# Mutating a nanobody against a TfoX/Sxy family protein

The target is a TfoX/Sxy family protein from Actinomycetes, possibly a single domain of it: MAYDEVLADRVREQLEPEGVAAKKMFGGITFMLQGNALANVYEEGLMVRVGPDGMDDALARPGARPFVFRGKEQKGWVVLAEEILDDDVLEDWLTWAMEVTAELPPK

The starting nanobody, numbered sequentially along its chain: QVQLQESGGGLVQAGGSLRLSCAASGSIVSAATVTWYRQAPGKQREWVATMYKNGITVYASSVEGRFTLSRDNAKNTVYLQMNSLKPEDTAVYYCNLLLNFRRYWGQGTQVTVSS

Backbone model:
């Protein structure tokens, strides 16, 4: 099952000028700031880092769901379906993810 | 450099209404995503509502149906009309503009809803 290459290209185009690197991982694309993952495009969705403190606000927004992997919620991450991700919505979420990730120590 | 100023806060009885304003320097409100947040004492900042560049608005479930965003591009101002106010709406309200991956914040305006 391939990841959504169109969505991944849209994310890359927005983030490339901001110094974010893209890395192919586990059948998807992971976007990294200073060595820390901020977003991932996998299958038909976008996962974004909002951090543990951002979860309540993120989940209050339309279309955001907890990221669950093998039955375990990945705290600090939400999943967004591509159908809600107009360019303005995408910019808003990616800016949030960059802000949270920029506070992490570089790797 | 963008400067933002919120205004329109104050003391109001439950069931009342207030209109908050977020005025920006320059003519940038039509090109920006505008988000309102609020923060009550001792609590985390909470998302309230967002107006995207194309005019689509989304609201937190706690305020949907009571709060309405609007934009006046000629005045470079976004409004948050708050109706049917509840004591739980008491908070400092902050306006945020997102333009080209940069966020600009105001200093906040206090809303106090008495029972």

Every structure and binding outcome described here is a computational prediction, not a measurement.

## Candidate 1

The nanobody gets methionine in place of Val34, asparagine in place of Val58 and tyrosine in place of Phe101. It is predicted to bind far worse than the starting design, with no reliable placement on the target.

Originally, Phe101 in the CDR3 loop rests against the target's Gln14, Glu18, Glu91, Thr95 and Met98, and its backbone hydrogen-bonds to Glu91. Tyrosine's extra hydroxyl may fit poorly there. But Val58 also gives up a nonpolar match with the target's Pro62, and Val34, though it makes no lasting contact, could support the fold.

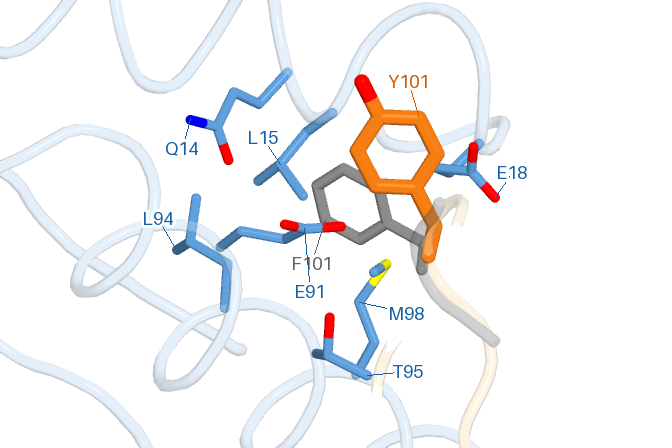
Tyrosine in place of Phe101, overlaid on the earlier pose near Gln14, Glu18 and Met98, with the old side chain gray, the new one orange and target residues blue. Here and below, any dashes link polar atoms that lie close in one sampled model; some don't hold up in repeat predictions, and the text doesn't count them.

## Candidate 2

Aspartate in place of Tyr52 joins tyrosine in place of Phe101, and the modelled interaction gets much weaker. In the current lead, still the starting design, Tyr52 in CDR2 lies across the target's Asp88, Val89 and Asp92. Aspartate removes the ring and plausibly adds repulsion from those two acids.

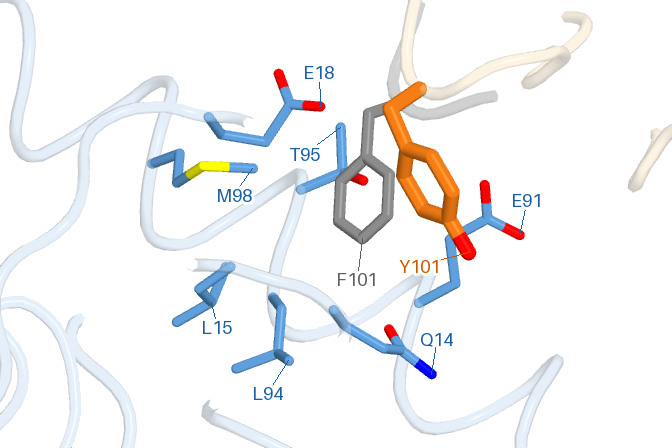
Tyrosine in place of Phe101, overlaid on the earlier pose beside the target's Glu91 and Thr95.

## Candidate 3

Tyrosine in place of Thr50, with glutamine in place of Phe101, is predicted to be highly damaging. Thr50 in CDR2 only grazes the target's Arg61 and Asp92, so a bulky ring might crowd that spot. Glutamine, meanwhile, lacks phenylalanine's flat packing surface.

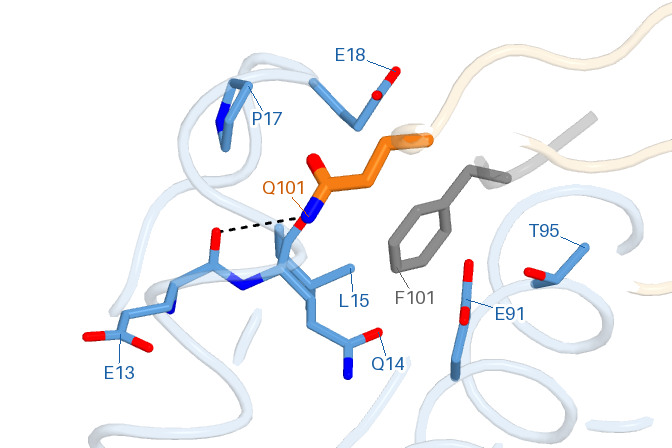
Glutamine in place of Phe101, with the target's Gln14, Glu18 and Glu91.

## Candidate 4

Here asparagine stands in place of Phe101 and lysine in place of Arg103. The pair is expected to hurt badly. Arg103 in CDR3 forms salt bridges with the target's Asp92 and Glu99, hydrogen-bonds to the Asp92 backbone and leans on Thr95. Lysine keeps the charge but offers fewer hydrogen-bond donors, a loss that cannot be separated from that of the Phe101 ring.

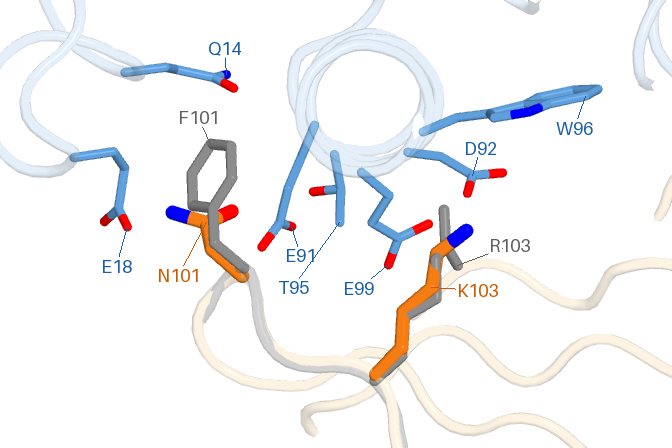
Asparagine in place of Phe101 and lysine in place of Arg103, overlaid on the earlier pose near Glu91, Asp92 and Glu99.

## Candidate 5

With glutamine in place of Asn100 and proline in place of Phe101, the nanobody is predicted to bind much worse. Both original residues make backbone hydrogen bonds to the target's Glu91. Proline has no backbone NH to donate and may also bend the loop out of position.

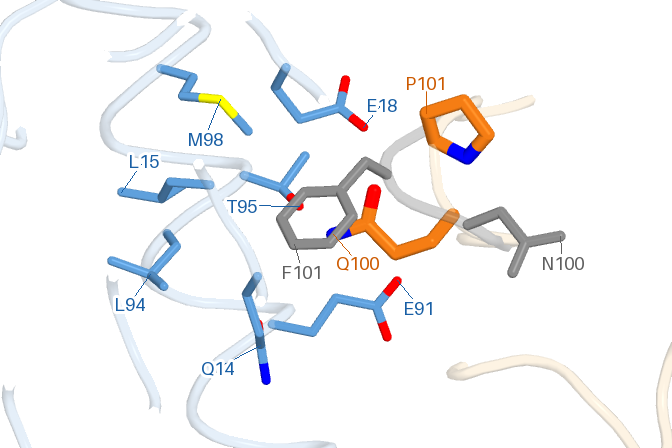
Glutamine in place of Asn100 and proline in place of Phe101, overlaid on the earlier pose near Glu91.

## Candidate 6

This candidate has tyrosine in place of Val58 and lysine in place of Phe101. The modelled interaction weakens sharply. Lysine might seem suited to the target's Glu18 and Glu91, but phenylalanine's role there is largely packing, which a flexible, charged chain may not reproduce. Tyrosine could also be too large beside the target's Pro62.

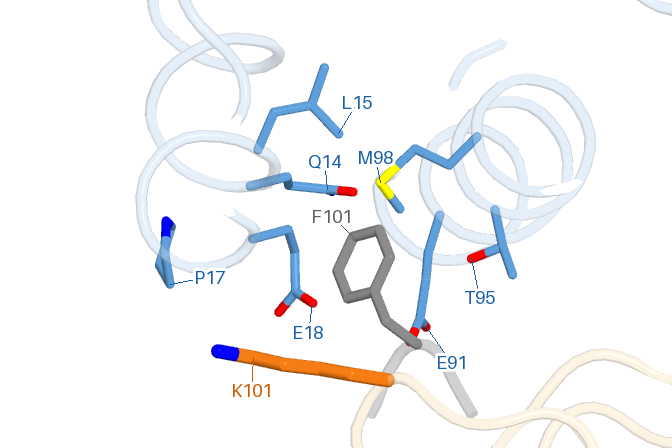
Lysine in place of Phe101, overlaid on the earlier pose near Glu18 and Glu91.

## Candidate 7

The mutations are threonine in place of Tyr52, glycine in place of Val58 and phenylalanine in place of Arg103. Together they are predicted to be severely damaging. Two shrink CDR2 side chains that cover the target's Val89 and Pro62, and the third removes Arg103's salt bridges. Any of these losses could matter.

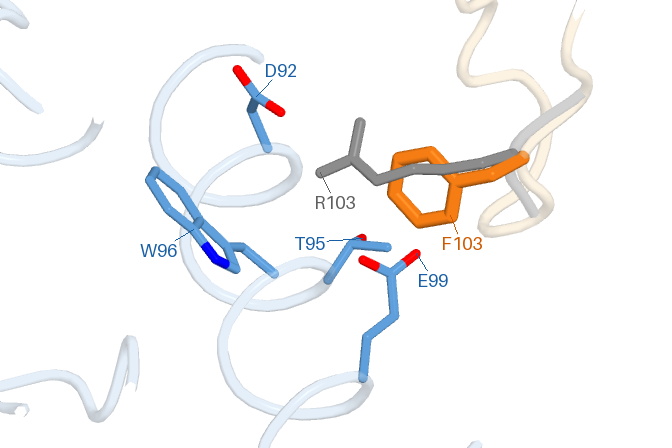
Phenylalanine in place of Arg103, overlaid on the earlier pose near Asp92, Trp96 and Glu99.

## Candidate 8

Leucine in place of Val58 and asparagine in place of Phe101 give a design predicted to bind far worse. Leucine preserves the nonpolar character next to the target's Pro62, so suspicion falls more on the small, polar asparagine, which probably cannot span Phe101's patch.

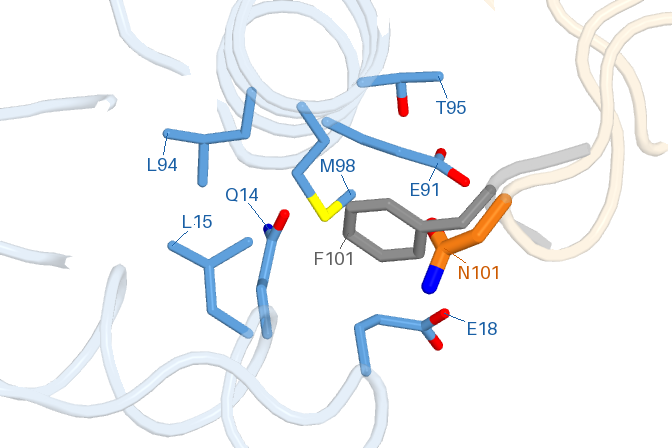
Asparagine in place of Phe101, overlaid on the earlier pose near Gln14, Thr95 and Met98.

## Candidate 9

Tyrosine in place of Asn100, alongside aspartate in place of Phe101, is expected to hurt greatly. Aspartate puts a negative charge where the ring meets the target's Glu18 and Glu91. Asn100 contacts the target through its backbone, so a ring there is unlikely to substitute for the one lost next door.

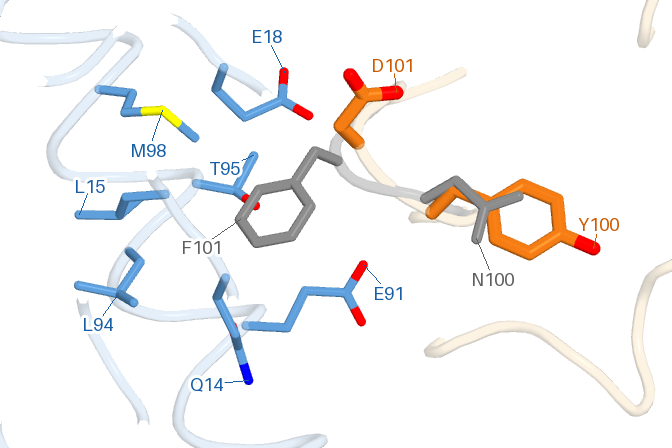
Tyrosine in place of Asn100 and aspartate in place of Phe101, overlaid on the earlier pose near Glu18 and Glu91.

## Candidate 10

The nanobody takes glycine in place of Asn54 and lysine in place of Leu98. Its modelled interaction becomes far weaker. Leu98 in CDR3 nestles against the target's helical Glu91, Asp92 and Thr95, where a long, charged side chain may fit poorly despite the acids. Asn54 only brushes the target's Asp86 and Asp88, though glycine could loosen CDR2.

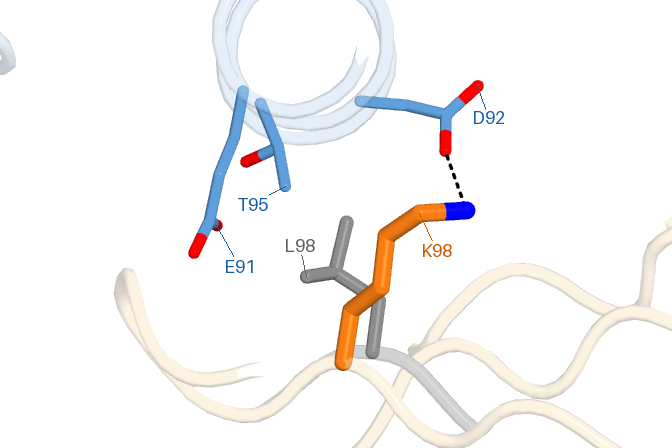
Lysine in place of Leu98, beside the target's Glu91, Asp92 and Thr95.

## Candidate 11

This one carries arginine in place of Asn54, asparagine in place of Leu98 and tyrosine in place of Arg103. It is predicted to bind better and becomes the current lead, with all three mutations carried forward.

Arg54 turns a glancing contact into salt bridges with the target's Asp86 and Asp88, plus a backbone hydrogen bond to Asp88. Asn98 stays against Thr95 and hydrogen-bonds to it and to Asp92. Tyr103 gives up arginine's salt bridges but lies along Thr95, Trp96 and Glu99, hydrogen-bonding to the Trp96 backbone.

Elsewhere, the nanobody loses backbone hydrogen bonds from Lys53 to Asp88 and from Asn100 and Phe101 to Glu91. The new contacts apparently outweigh these, though no single mutation can take the credit.

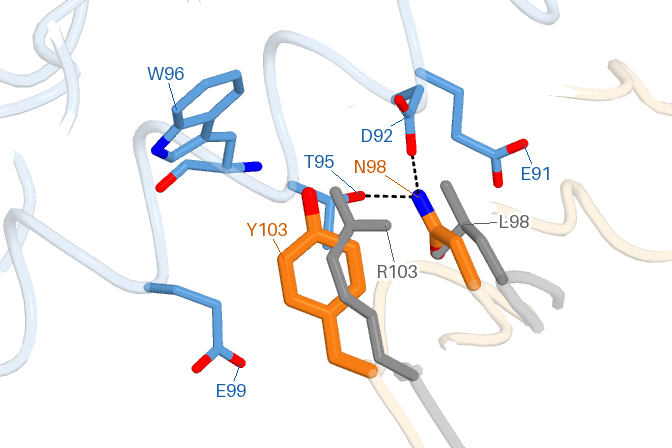
Asparagine in place of Leu98 and tyrosine in place of Arg103, with the target's Asp92, Thr95, Trp96 and Glu99.

## Candidate 12

Tyrosine in place of Phe101 is paired with asparagine in place of Tyr103. Against the new lead, this is predicted to be very damaging. Asparagine is probably too short to reproduce Tyr103's contacts with the target's Trp96, and the hydroxyl at position 101 may again be a liability.

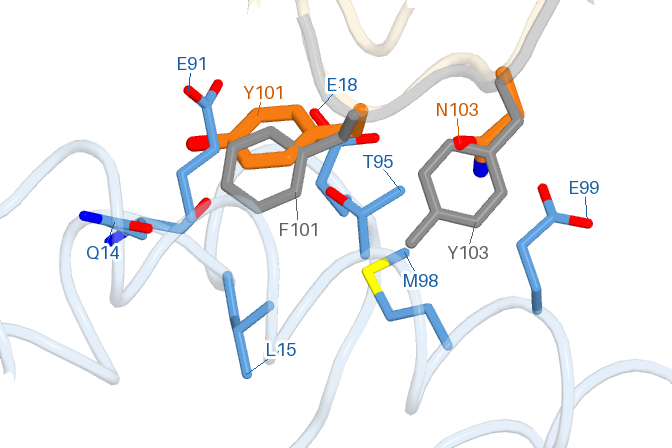
Tyrosine in place of Phe101 and asparagine in place of Tyr103, overlaid on the earlier pose near Glu91, Thr95 and Glu99.

## Candidate 13

With isoleucine in place of Thr33, glycine in place of Tyr52 and isoleucine in place of Phe101, the modelled interaction gets drastically weaker. Thr33 in CDR1 touches the target's Asp92, an unpromising neighbor for a wholly nonpolar side chain. Two contacting rings also vanish, and isoleucine keeps only phenylalanine's greasiness, not its shape.

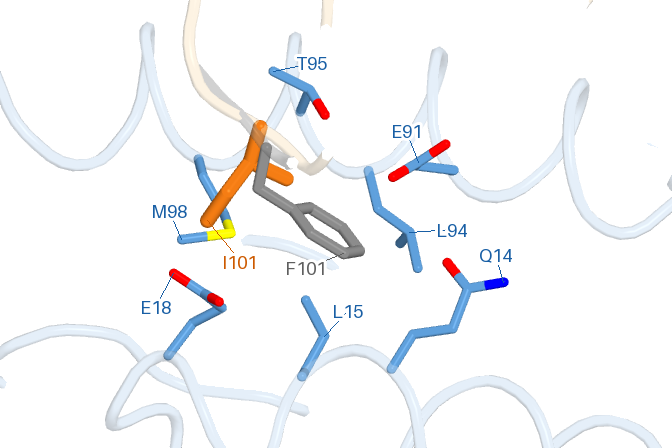
Isoleucine in place of Phe101, overlaid on the earlier pose near Gln14, Glu18 and Thr95.

## Candidate 14

Histidine in place of Tyr52 and threonine in place of Arg102 are expected to hurt considerably. Histidine's smaller ring may cover the target's Asp88, Val89 and Asp92 less well. Arg102 in CDR3 scarcely reaches Thr95, but its charge could still help near this acidic surface.

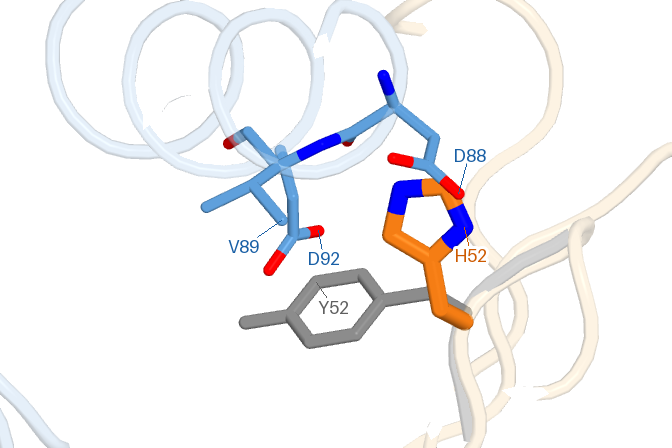
Histidine in place of Tyr52, overlaid on the earlier pose near Asp88, Val89 and Asp92.

## Candidate 15

This design has phenylalanine in place of Tyr52, valine in place of Ile56 and isoleucine in place of Asn98. It is predicted to bind much worse. Isoleucine cannot make Asn98's side-chain hydrogen bonds, but the starting leucine could not either, so its branching near the backbone may matter more. Position 52 loses only a hydroxyl, and Ile56 in CDR2 hardly meets the target's Asp86. The contacts do not readily explain so large a drop.

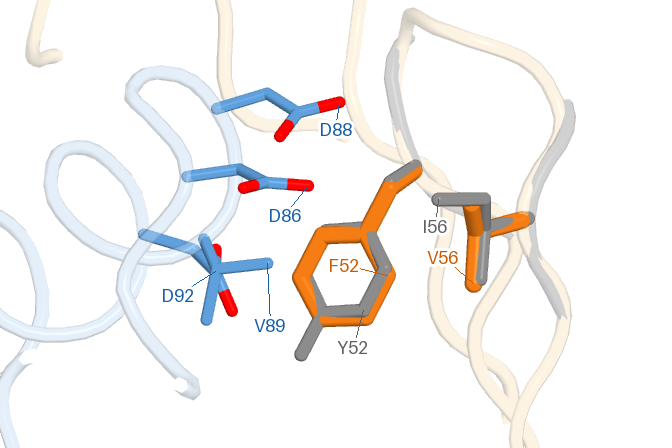
Phenylalanine in place of Tyr52 and valine in place of Ile56, overlaid on the earlier pose near Asp86, Asp88 and Val89.

## Candidate 16

Arginine in place of Lys53, phenylalanine in place of Asn98 and tyrosine in place of Phe101 leave the modelled interaction far weaker. Lys53 in CDR2 touches the target's Asp88 and forms a salt bridge with Glu91, which arginine could in principle keep. All three side chains grow, so crowding against the helix is a plausible cause.

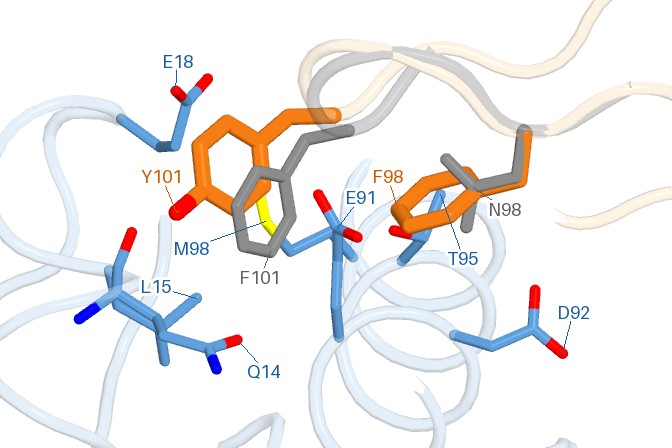
Phenylalanine in place of Asn98 and tyrosine in place of Phe101, overlaid on the earlier pose near Glu91, Asp92 and Thr95.

## Candidate 17

Threonine in place of Ile56 comes with leucine in place of Asn98. The pair is predicted to be advantageous, and both mutations are kept.

The restored Leu98 trades asparagine's hydrogen bonds for a fit against the target's Glu91, Asp92 and Thr95. Thr56 makes no persistent contact. Tyr103 gains a hydrogen bond to Asp92, while the nanobody's Trp47 loses its packing against the target's Asp57. Leucine's fit is a plausible reason for the gain, but it is not tested alone.

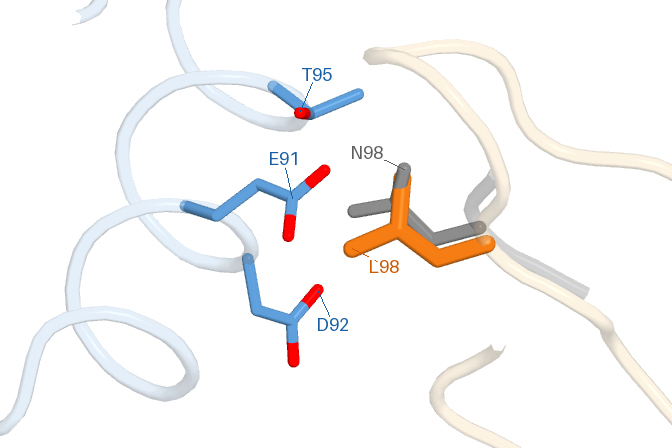
Leucine in place of Asn98, against the target's Glu91, Asp92 and Thr95.

## The resulting design

Candidate 17 is the best overall: QVQLQESGGGLVQAGGSLRLSCAASGSIVSAATVTWYRQAPGKQREWVATMYKRGTTVYASSVEGRFTLSRDNAKNTVYLQMNSLKPEDTAVYYCNLLLNFRYYWGQGTQVTVSS

It differs from the start by arginine in place of Asn54, threonine in place of Ile56 and tyrosine in place of Arg103. It is predicted to bind far better, with a confidently modelled interface.

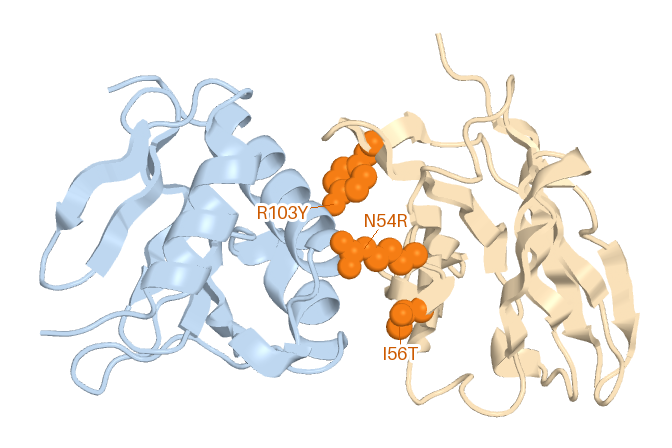
The whole final complex, with the target pale blue, the nanobody pale orange and side chains that differ from the start as orange spheres.

## What this target wants

The predictions favor a binder that covers the target's acidic helical face from Asp88 to Glu99 with well-fitting side chains. Phe101 reaches Gln14, Glu18, Glu91 and Met98, while Tyr52 covers Asp88, Val89 and Asp92. Every candidate replacing either ring is predicted to bind far worse, although always alongside other mutations. Position 103 appears to suit tyrosine, which both packs against Trp96 and forms hydrogen bonds. Position 98 favors leucine, with asparagine also workable.

Positive charge seems best placed in CDR2, where Lys53 pairs with the target's Glu91 and Arg54 sits against Asp88, though its salt bridges are not retained in the final model. A second patch is worth preserving: the framework's Tyr37 hydrogen-bonds to the target's Arg61, Trp47 contacts Asp57, Ala60 and Arg61, and CDR2's Val58 covers Pro62.

The predictions argue against adding acids at positions 52 or 101, shrinking the contacting rings, or putting lysine, isoleucine or phenylalanine at 98. Even on this acidic target, they give no support for trading a well-packed side chain for a positive charge alone.